The target was the MmyB-like transcription regulator ligand binding domain-containing protein from Actinomycetes.

Target sequence: MGPEIQDIFDALDPHPAVVYNARYDILATNPAYRDLFVVPETVGTGIRNVLWPLFTVSEEACPVVHRTQELPIMVSTLRGAYGRHTGEPAWESFVEQLSAASPYFAELWRSGDVAPPGPRVKTFRHWATTGEIRMTSVSLSVNGLPECRIVAYTPADEESGERVAALRRRRKA

Starting minibinder: MEEKREKLIDLLEEITYNGHFENIYQVFPAIKDDDDYYLVKIYVITKNGKPEYYDIKLPKDGSLEELNREFKEYRKELEKLD

Structure prediction before any mutation:
């Protein structure tokens, strides 16, 4: 990612923000994103990934509250991109490993269903917060990087903004 | 009660973000609040990809020293996996 794009991405703080590619591999996160979401150092494929933990951890530990709404949309998006990458070893390996690790992913992948657009407001949970965190997602495409997206989250209400700010204050160096 | 809850959250943050394990890829905690207990579920993914599950049931009327002892014992169990 070029230095100009990095400067714009860094300016999104204190809003949680992530850059990922079409396979959901994490390319960049800001501190606010890491306050809200656990970012694994490696998973199955050896690469940090947005999608992998959503399917492989328990519902209690999953940050996404409305999994049956959100996960089909994410798999549908992944399938759309997969059509441009058929036969590529890294793509085939990712799909195979996640299918083996998650029967739910395997079911969604096999079905081929097209998920309707989800709500713009996403509902998250975090163990340090007693209430839900409602965030509006904003997705930005980058000219010259067609398979990368910058996704930022802004609080959908004042409570959620306060809950995210409180997570920031808790984190110690 | 608020002090004890805050301490529990601090301990979970320590193992989640500052554990520095060699053979544990990630820890994913969850807290369920019951009338008499904090029910803490901790999911651990080791390098062989096999999840390990730890349930800790902490009485709300217990002491902070007892809470600290439980987590020291739990951290020793994690280090054995690591």
């Amino acid at each position: 990612m070029g230095p100009e794009i990095q400067d714009i991405f860094d300016a999104l703080d204190p809003h949680p923000a992530v850059v990922y590619n079409a396979r959901y591999d994490i390319l960049a996160t800001n501190p606010a994103y890491r306050d809200l979401f656990v970012v694994p150092e490696t998973v199955g494929t050896g690469i940090r990934n947005v999608l992998w933990p959503l399917f492989t951890v328990s519902e209690e530990a999953c940050p996404v509250v409305h999994r049956t709404q959100e996960l089909p949309i994410m798999v549908s998006t992944l399938r759309g991109a997969y059509g441009r990458h058929t036969g590529e070893p890294a793509w085939e390996s990712f799909v195979e490993q996640l299918s083996a690790a998650s029967p739910y992913f395997a079911e969604l992948w096999r079905s081929g269903d097209v998920a309707p657009p989800g709500p713009r407001v996403k509902t998250f949970r975090h163990w340090a917060t007693t209430g839900e965190i409602r965030m509006t997602s904003v997705s930005l495409s980058v000219n010259g990087l067609p398979e990368c997206r910058i996704v930022a989250y802004t609080p959908a209400d004042e409570e959620s903004g306060e809950r995210v700010a409180a997570l920031r204050r808790r984190r110690k160096a | 009660m608020e002090e004890k809850r805050e301490k529990l959250i601090d301990l979970l943050e320590e193992i989640t973000y500052n554990g520095h394990f060699e053979n544990i890829y990630q820890v994913f905690p969850a807290i369920k609040d019951d009338d008499d207990y904090y029910l803490v579920k901790i999911y651990v993914i080791t390098k062989n990809g096999k999840p390990e599950y730890y349930d800790i049931k902490l009485p709300k009327d217990g002491s902070l020293e007892e809470l600290n002892r439980e987590f020291k014992e739990y951290r020793k169990e994690l280090e054995k996996l690591d």

All structures and effects described here were predicted by computation, and none was measured experimentally.

The first candidate changed Y to W at position 17 and F to L at 28. The starting design had no reliable placement, so neither old residue had known partners. Predicted binding was essentially preserved. W17 hydrogen-bonded to the target's D35 backbone and lay against D35, V38, H126, L167 and R170, while L28 met V38 and V57. These contacts brought no clear advantage, and the start remained the working design.

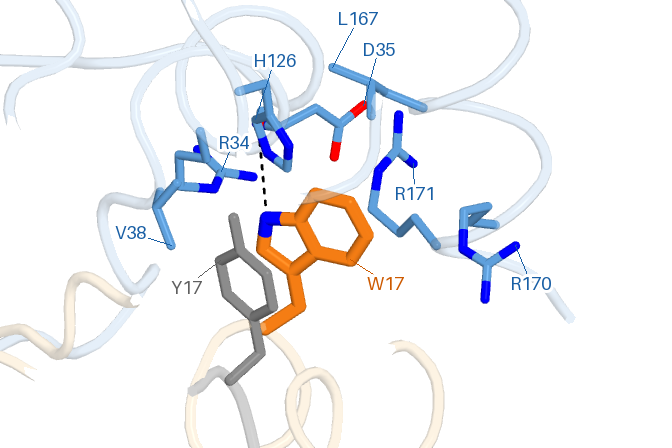
Y to W at 17 near target D35, V38 and H126, with the old side chain gray, the new one orange and target residues blue. Only one of the repeated predictions is pictured each time, with dashes for its possible hydrogen bonds; only those that persist from model to model count as bonds in the text.

Next came E to H at position 13, F to L at 28, A to Y at 30 and K to R at 32, again with no established contacts to lose. The computed verdict was unfavorable. This candidate could not be placed reliably either, leaving no structural explanation.

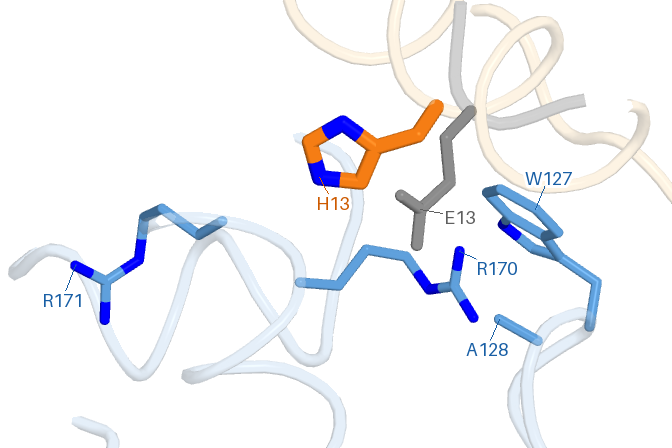
E to H at 13, with target W127, A128, R170 and R171.

Another candidate changed D to W at position 10, in the first helix, and Q to N at 26, in the first strand, both without known partners. This sequence was predicted to bind more loosely. No dependable complex emerged to show why, and it was dropped.

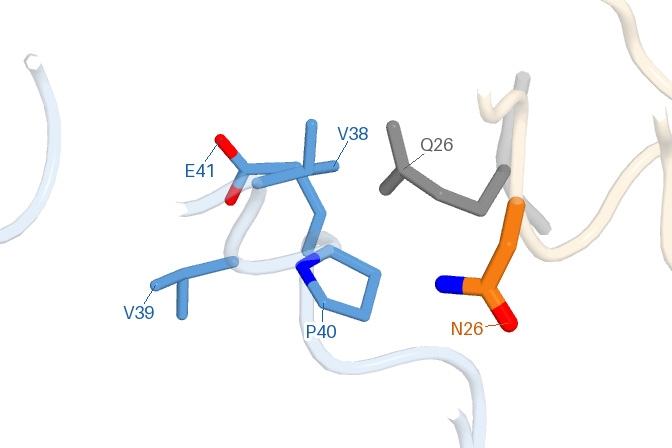
Q to N at 26, with target V38, P40 and E41.

I to V at loop position 24 was then paired with F to Y at 28, still on the unplaced starting design. The modelled hold on the target was firmer, and this became the working design. V24 made no consistent contact, but Y28 rested on the target's V38, P53 and V57. An aromatic ring plausibly suited that nonpolar patch, though phenylalanine had one too, and neither substitution was tested alone.

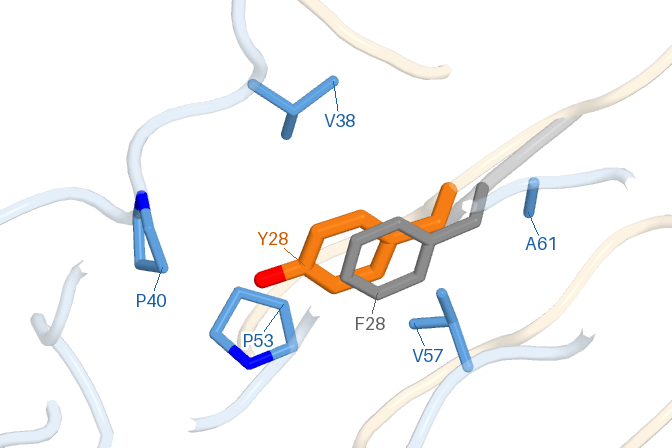
F to Y at 28, with target V38, P53 and V57.

The next candidate changed E to Y at position 13, P to L at 29, A to V at 30 and I to L at 31. E13 had touched the target's W127 and R170 and formed a salt bridge with R171. P29 and I31 had also met W127, and A30 lay against E60 and A61. Predicted binding was greatly enhanced, and all four were carried forward.

Y13 now lay against target W127, A128 and R170, while the new strand residues kept their predecessors' partners. The binder's I9 reached W127, and its K32 and K41 paired with target E60, although T16 lost V38 and W127, and Y17 its hydrogen bond to H126. Better nonpolar packing around the tryptophan may have helped, as may removing proline, which lacks the backbone NH used in strand pairing.

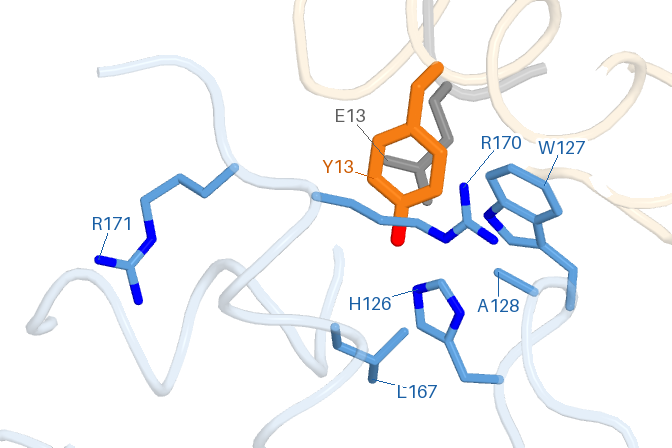
E to Y at 13, with target W127, A128 and R170.

I to V at position 9 and L to V at 12 came with K to F at 32 and K to L at 47. I9 had touched target W127 and R170, L12 had touched W127, and K32 had paired with E60, whereas K47 had no regular partner. The predicted verdict was strongly unfavorable, with no reliable placement. The shorter valines may have left W127 poorly covered, and phenylalanine could not replace a salt bridge.

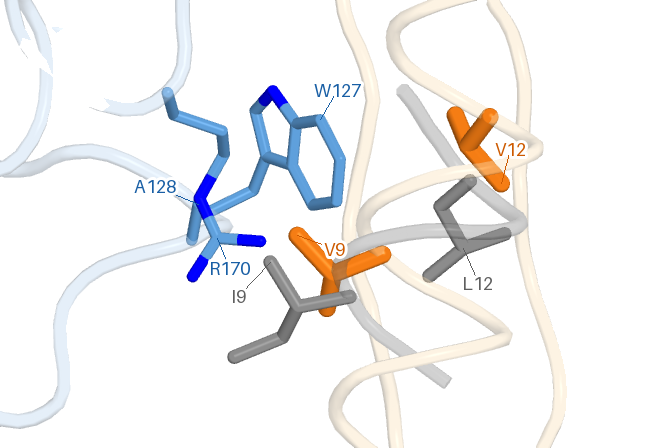
I to V at 9 and L to V at 12, with target W127, A128 and R170.

The following candidate changed M to S at position 1, away from the interface, and Y to D at 25. Y25 had lain against the target's P40 and G46 and hydrogen-bonded to its I47 backbone. This sequence was predicted to bind far more tightly and became the working design. S1 stayed out of contact. D25 kept P40 and hydrogen-bonded to the backbone of E41 and T42 and to the T42 side chain, while the binder's Y17 gained packing and a hydrogen bond with W127. A short carboxylate is a good acceptor for loop NH and hydroxyl groups, making D25 the likelier contributor.

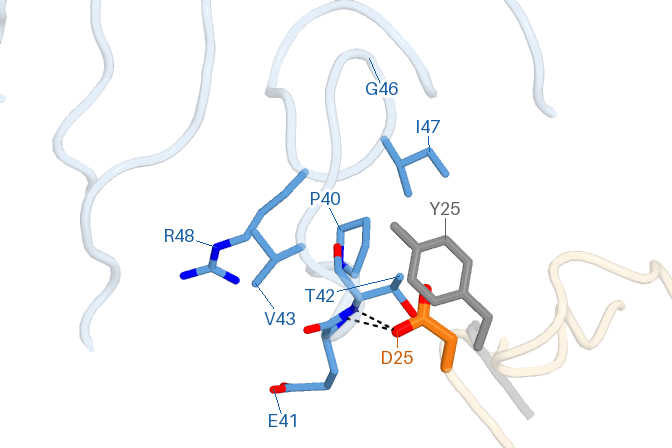
Y to D at 25, with target P40, E41, T42, G46 and I47.

Then came D to E at position 10, Y to F at 13, E to V at 14 and L to I at 31. D10 had formed a salt bridge with target R170, Y13 had touched W127, A128, R170 and R171, and L31 had met W127; E14 had no steady partner. Against the working design, the modelled hold was much looser, and the placement became uncertain. The substitutions at contact positions were all conservative, so exact length and shape may have mattered, though the exposed valine could also have contributed.

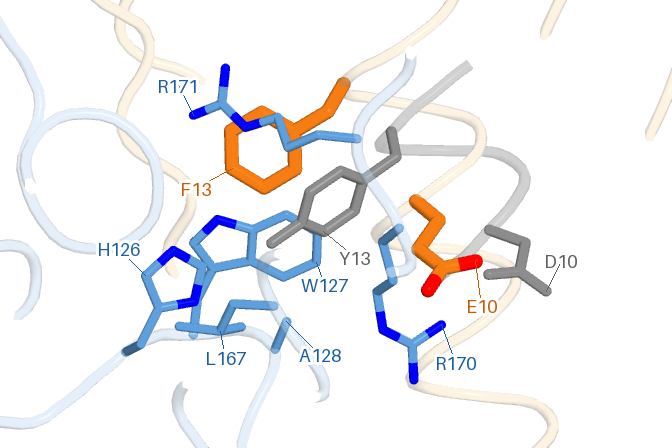
Y to F at 13 and D to E at 10, laid onto the earlier design's pose, with target W127, R170 and R171.

The next substitutions were T to Q at position 16, V to I at 27, L to M at 67 and K to E at 72. V27 had grazed target V38, and the others had no consistent contacts. Predicted binding was enhanced, and this became the working design. Q16 hydrogen-bonded to W127, I27 still only grazed V38, and M67 and E72 stayed clear in the second helix. The binder's Y17 moved its hydrogen bond from W127 to the D35 backbone, and I9 and Y13 lost A128. Glutamine's longer reach offered a plausible but unproven explanation.

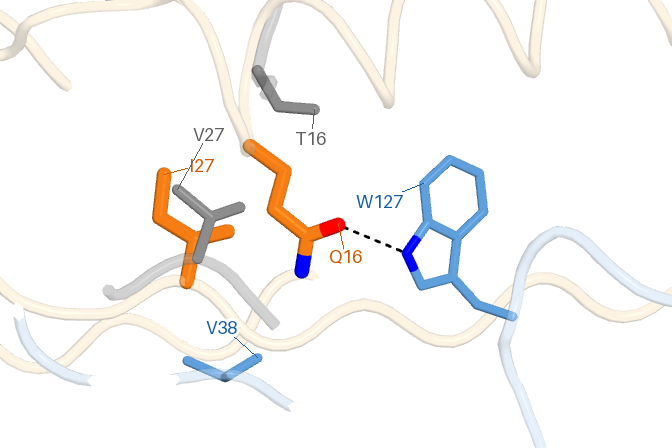
T to Q at 16 and V to I at 27, with target V38 and W127.

Another candidate changed D to H at position 10, D to N at 25, L to A at 29 and K to E at 41. The old residues had engaged, respectively, target R170, P40 and T42, W127, and E60. The computed verdict was sharply unfavorable, and no dependable complex remained. Likely costs included two broken salt bridges, a glutamate facing E60, thinner cover for W127 and a weaker acceptor at 25.

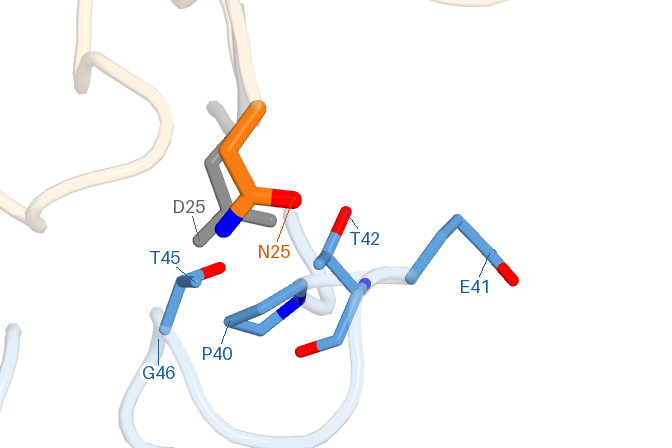
D to N at 25, laid onto the earlier design's pose, with target P40, E41 and T42.

I to L at position 9 was paired with D to S at 10. I9 had rested on target W127 and R170, and D10 had paired with R170. This sequence was expected to bind far more loosely. The binder shifted, L9 merely brushed its partners and S10 had none. This end of the helix appeared to need isoleucine's shape, aspartate's charge or both.

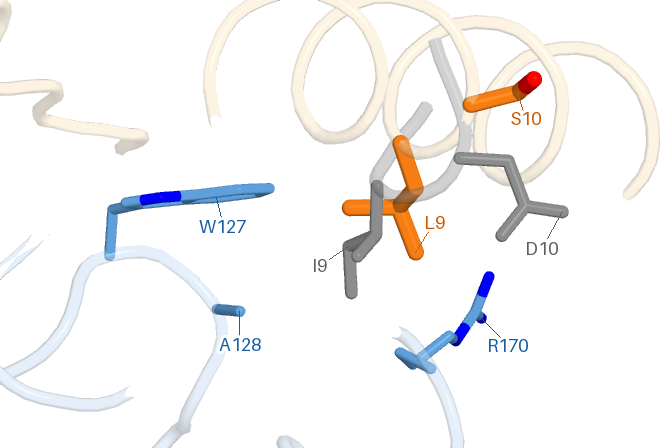
I to L at 9 and D to S at 10, with target W127, A128 and R170.

Next were L to F at position 12, Y to K at 13, L to F at 31 and K to M at 41. The first three old residues had surrounded target W127, with Y13 also meeting R170, and K41 had paired with E60. The modelled hold was far looser than the working design's, with no trustworthy placement. The phenylalanines may have crowded W127, while K13 would have put positive charge beside R170 and M41 could not form a salt bridge.

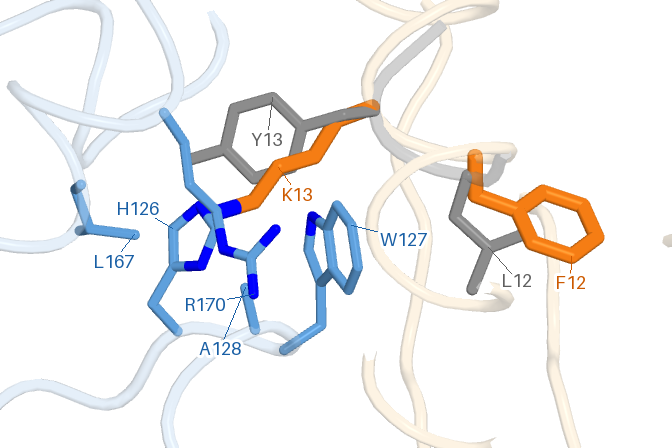
Y to K at 13 and L to F at 12, laid onto the earlier design's pose, with target W127 and R170.

A further candidate changed L to S at position 12, D to Y at 25, L to G at 31 and K to R at 32. Both leucines had touched target W127, D25 had engaged P40 and T42, and K32 had paired with E60. Predicted binding was greatly diminished, and the complex was no longer well defined. Serine and glycine probably stripped packing from W127, and restoring tyrosine gave up the aspartate's hydrogen bonds.

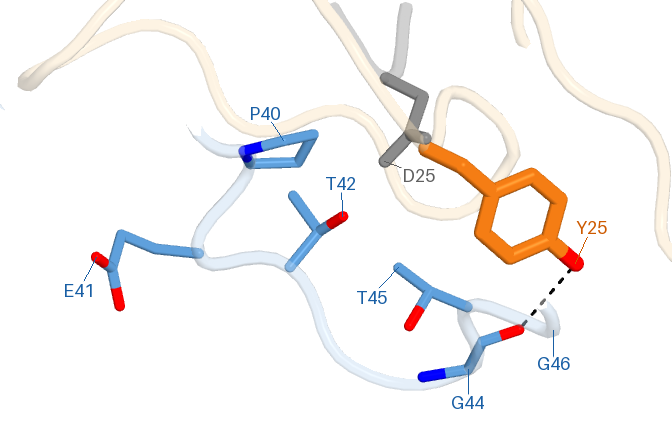
D to Y at 25, with target P40, E41 and T42.

E to D at position 14 and L to I at 78 altered two helical residues without steady target contacts. The predicted verdict was neutral, and the working design stood. Neither new residue engaged the target, which probably explained the tolerance.

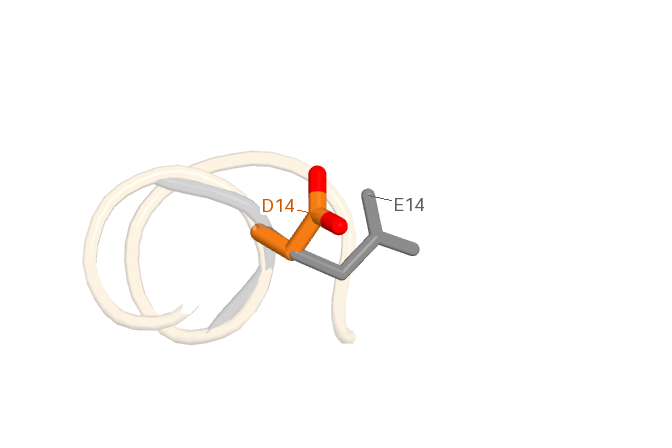
E to D at 14, with no target residue near enough to draw.

Then came L to E at position 12, Y to M at 28, L to F at 29 and Y to E at 43. The leucines had touched target W127, and Y28 had covered V38 and V57. Y43, in the second strand, had hydrogen-bonded to S58 and E60 and lain against S58 and A61. This sequence was predicted to bind much more loosely and had no reliable placement. Charge in the nonpolar cluster around W127, an acid beside E60 and the loss of both tyrosine rings were all plausible causes.

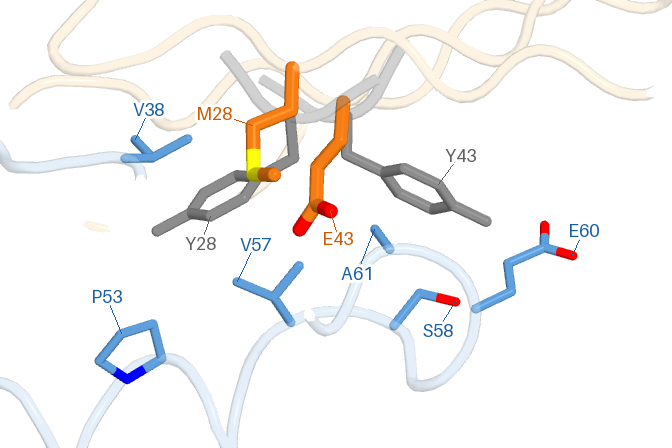
Y to M at 28 and Y to E at 43, laid onto the earlier design's pose, with target V38, V57, S58 and E60.

The best design overall was the one that introduced Q16, with a confidently modelled interface and far better predicted binding than the start.

Final sequence: SEEKREKLIDLLYEIQYNGHFENVDQIYLVLKDDDDYYLVKIYVITKNGKPEYYDIKLPKDGSLEEMNREFEEYRKELEKLD

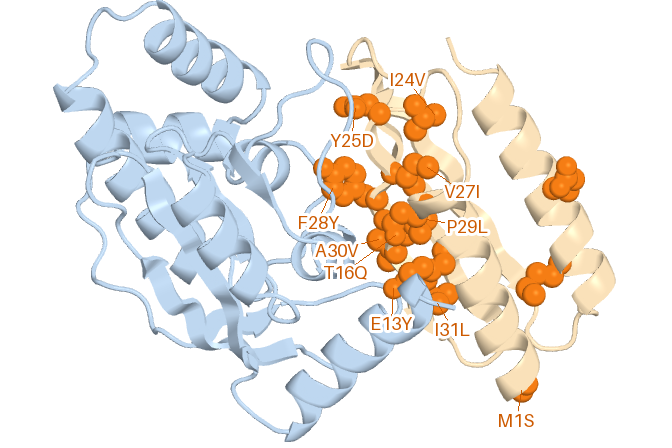
The final complex, with the target pale blue, the binder pale orange and side chains that differ from the start as orange spheres.

The predictions favored enclosing the target's W127 with the binder's I9, L12, Y13, L29 and L31, with a hydrogen bond from Q16. They favored complementary charges on either side, the binder's E6 and D10 for target R170, and its K32 and K41 for E60, supported by V30 and Y43. The target's P40 to T42 loop was best served by a short acceptor, D25, and its V38 and V57 patch by Y28, with Q26 alongside and Y17 reaching the D35 backbone. Since substitutions always came in groups, these preferences remained inferences. Candidates fared poorly in the models when they shrank, enlarged or charged the aliphatic residues around W127, removed the salt bridges, or replaced D25.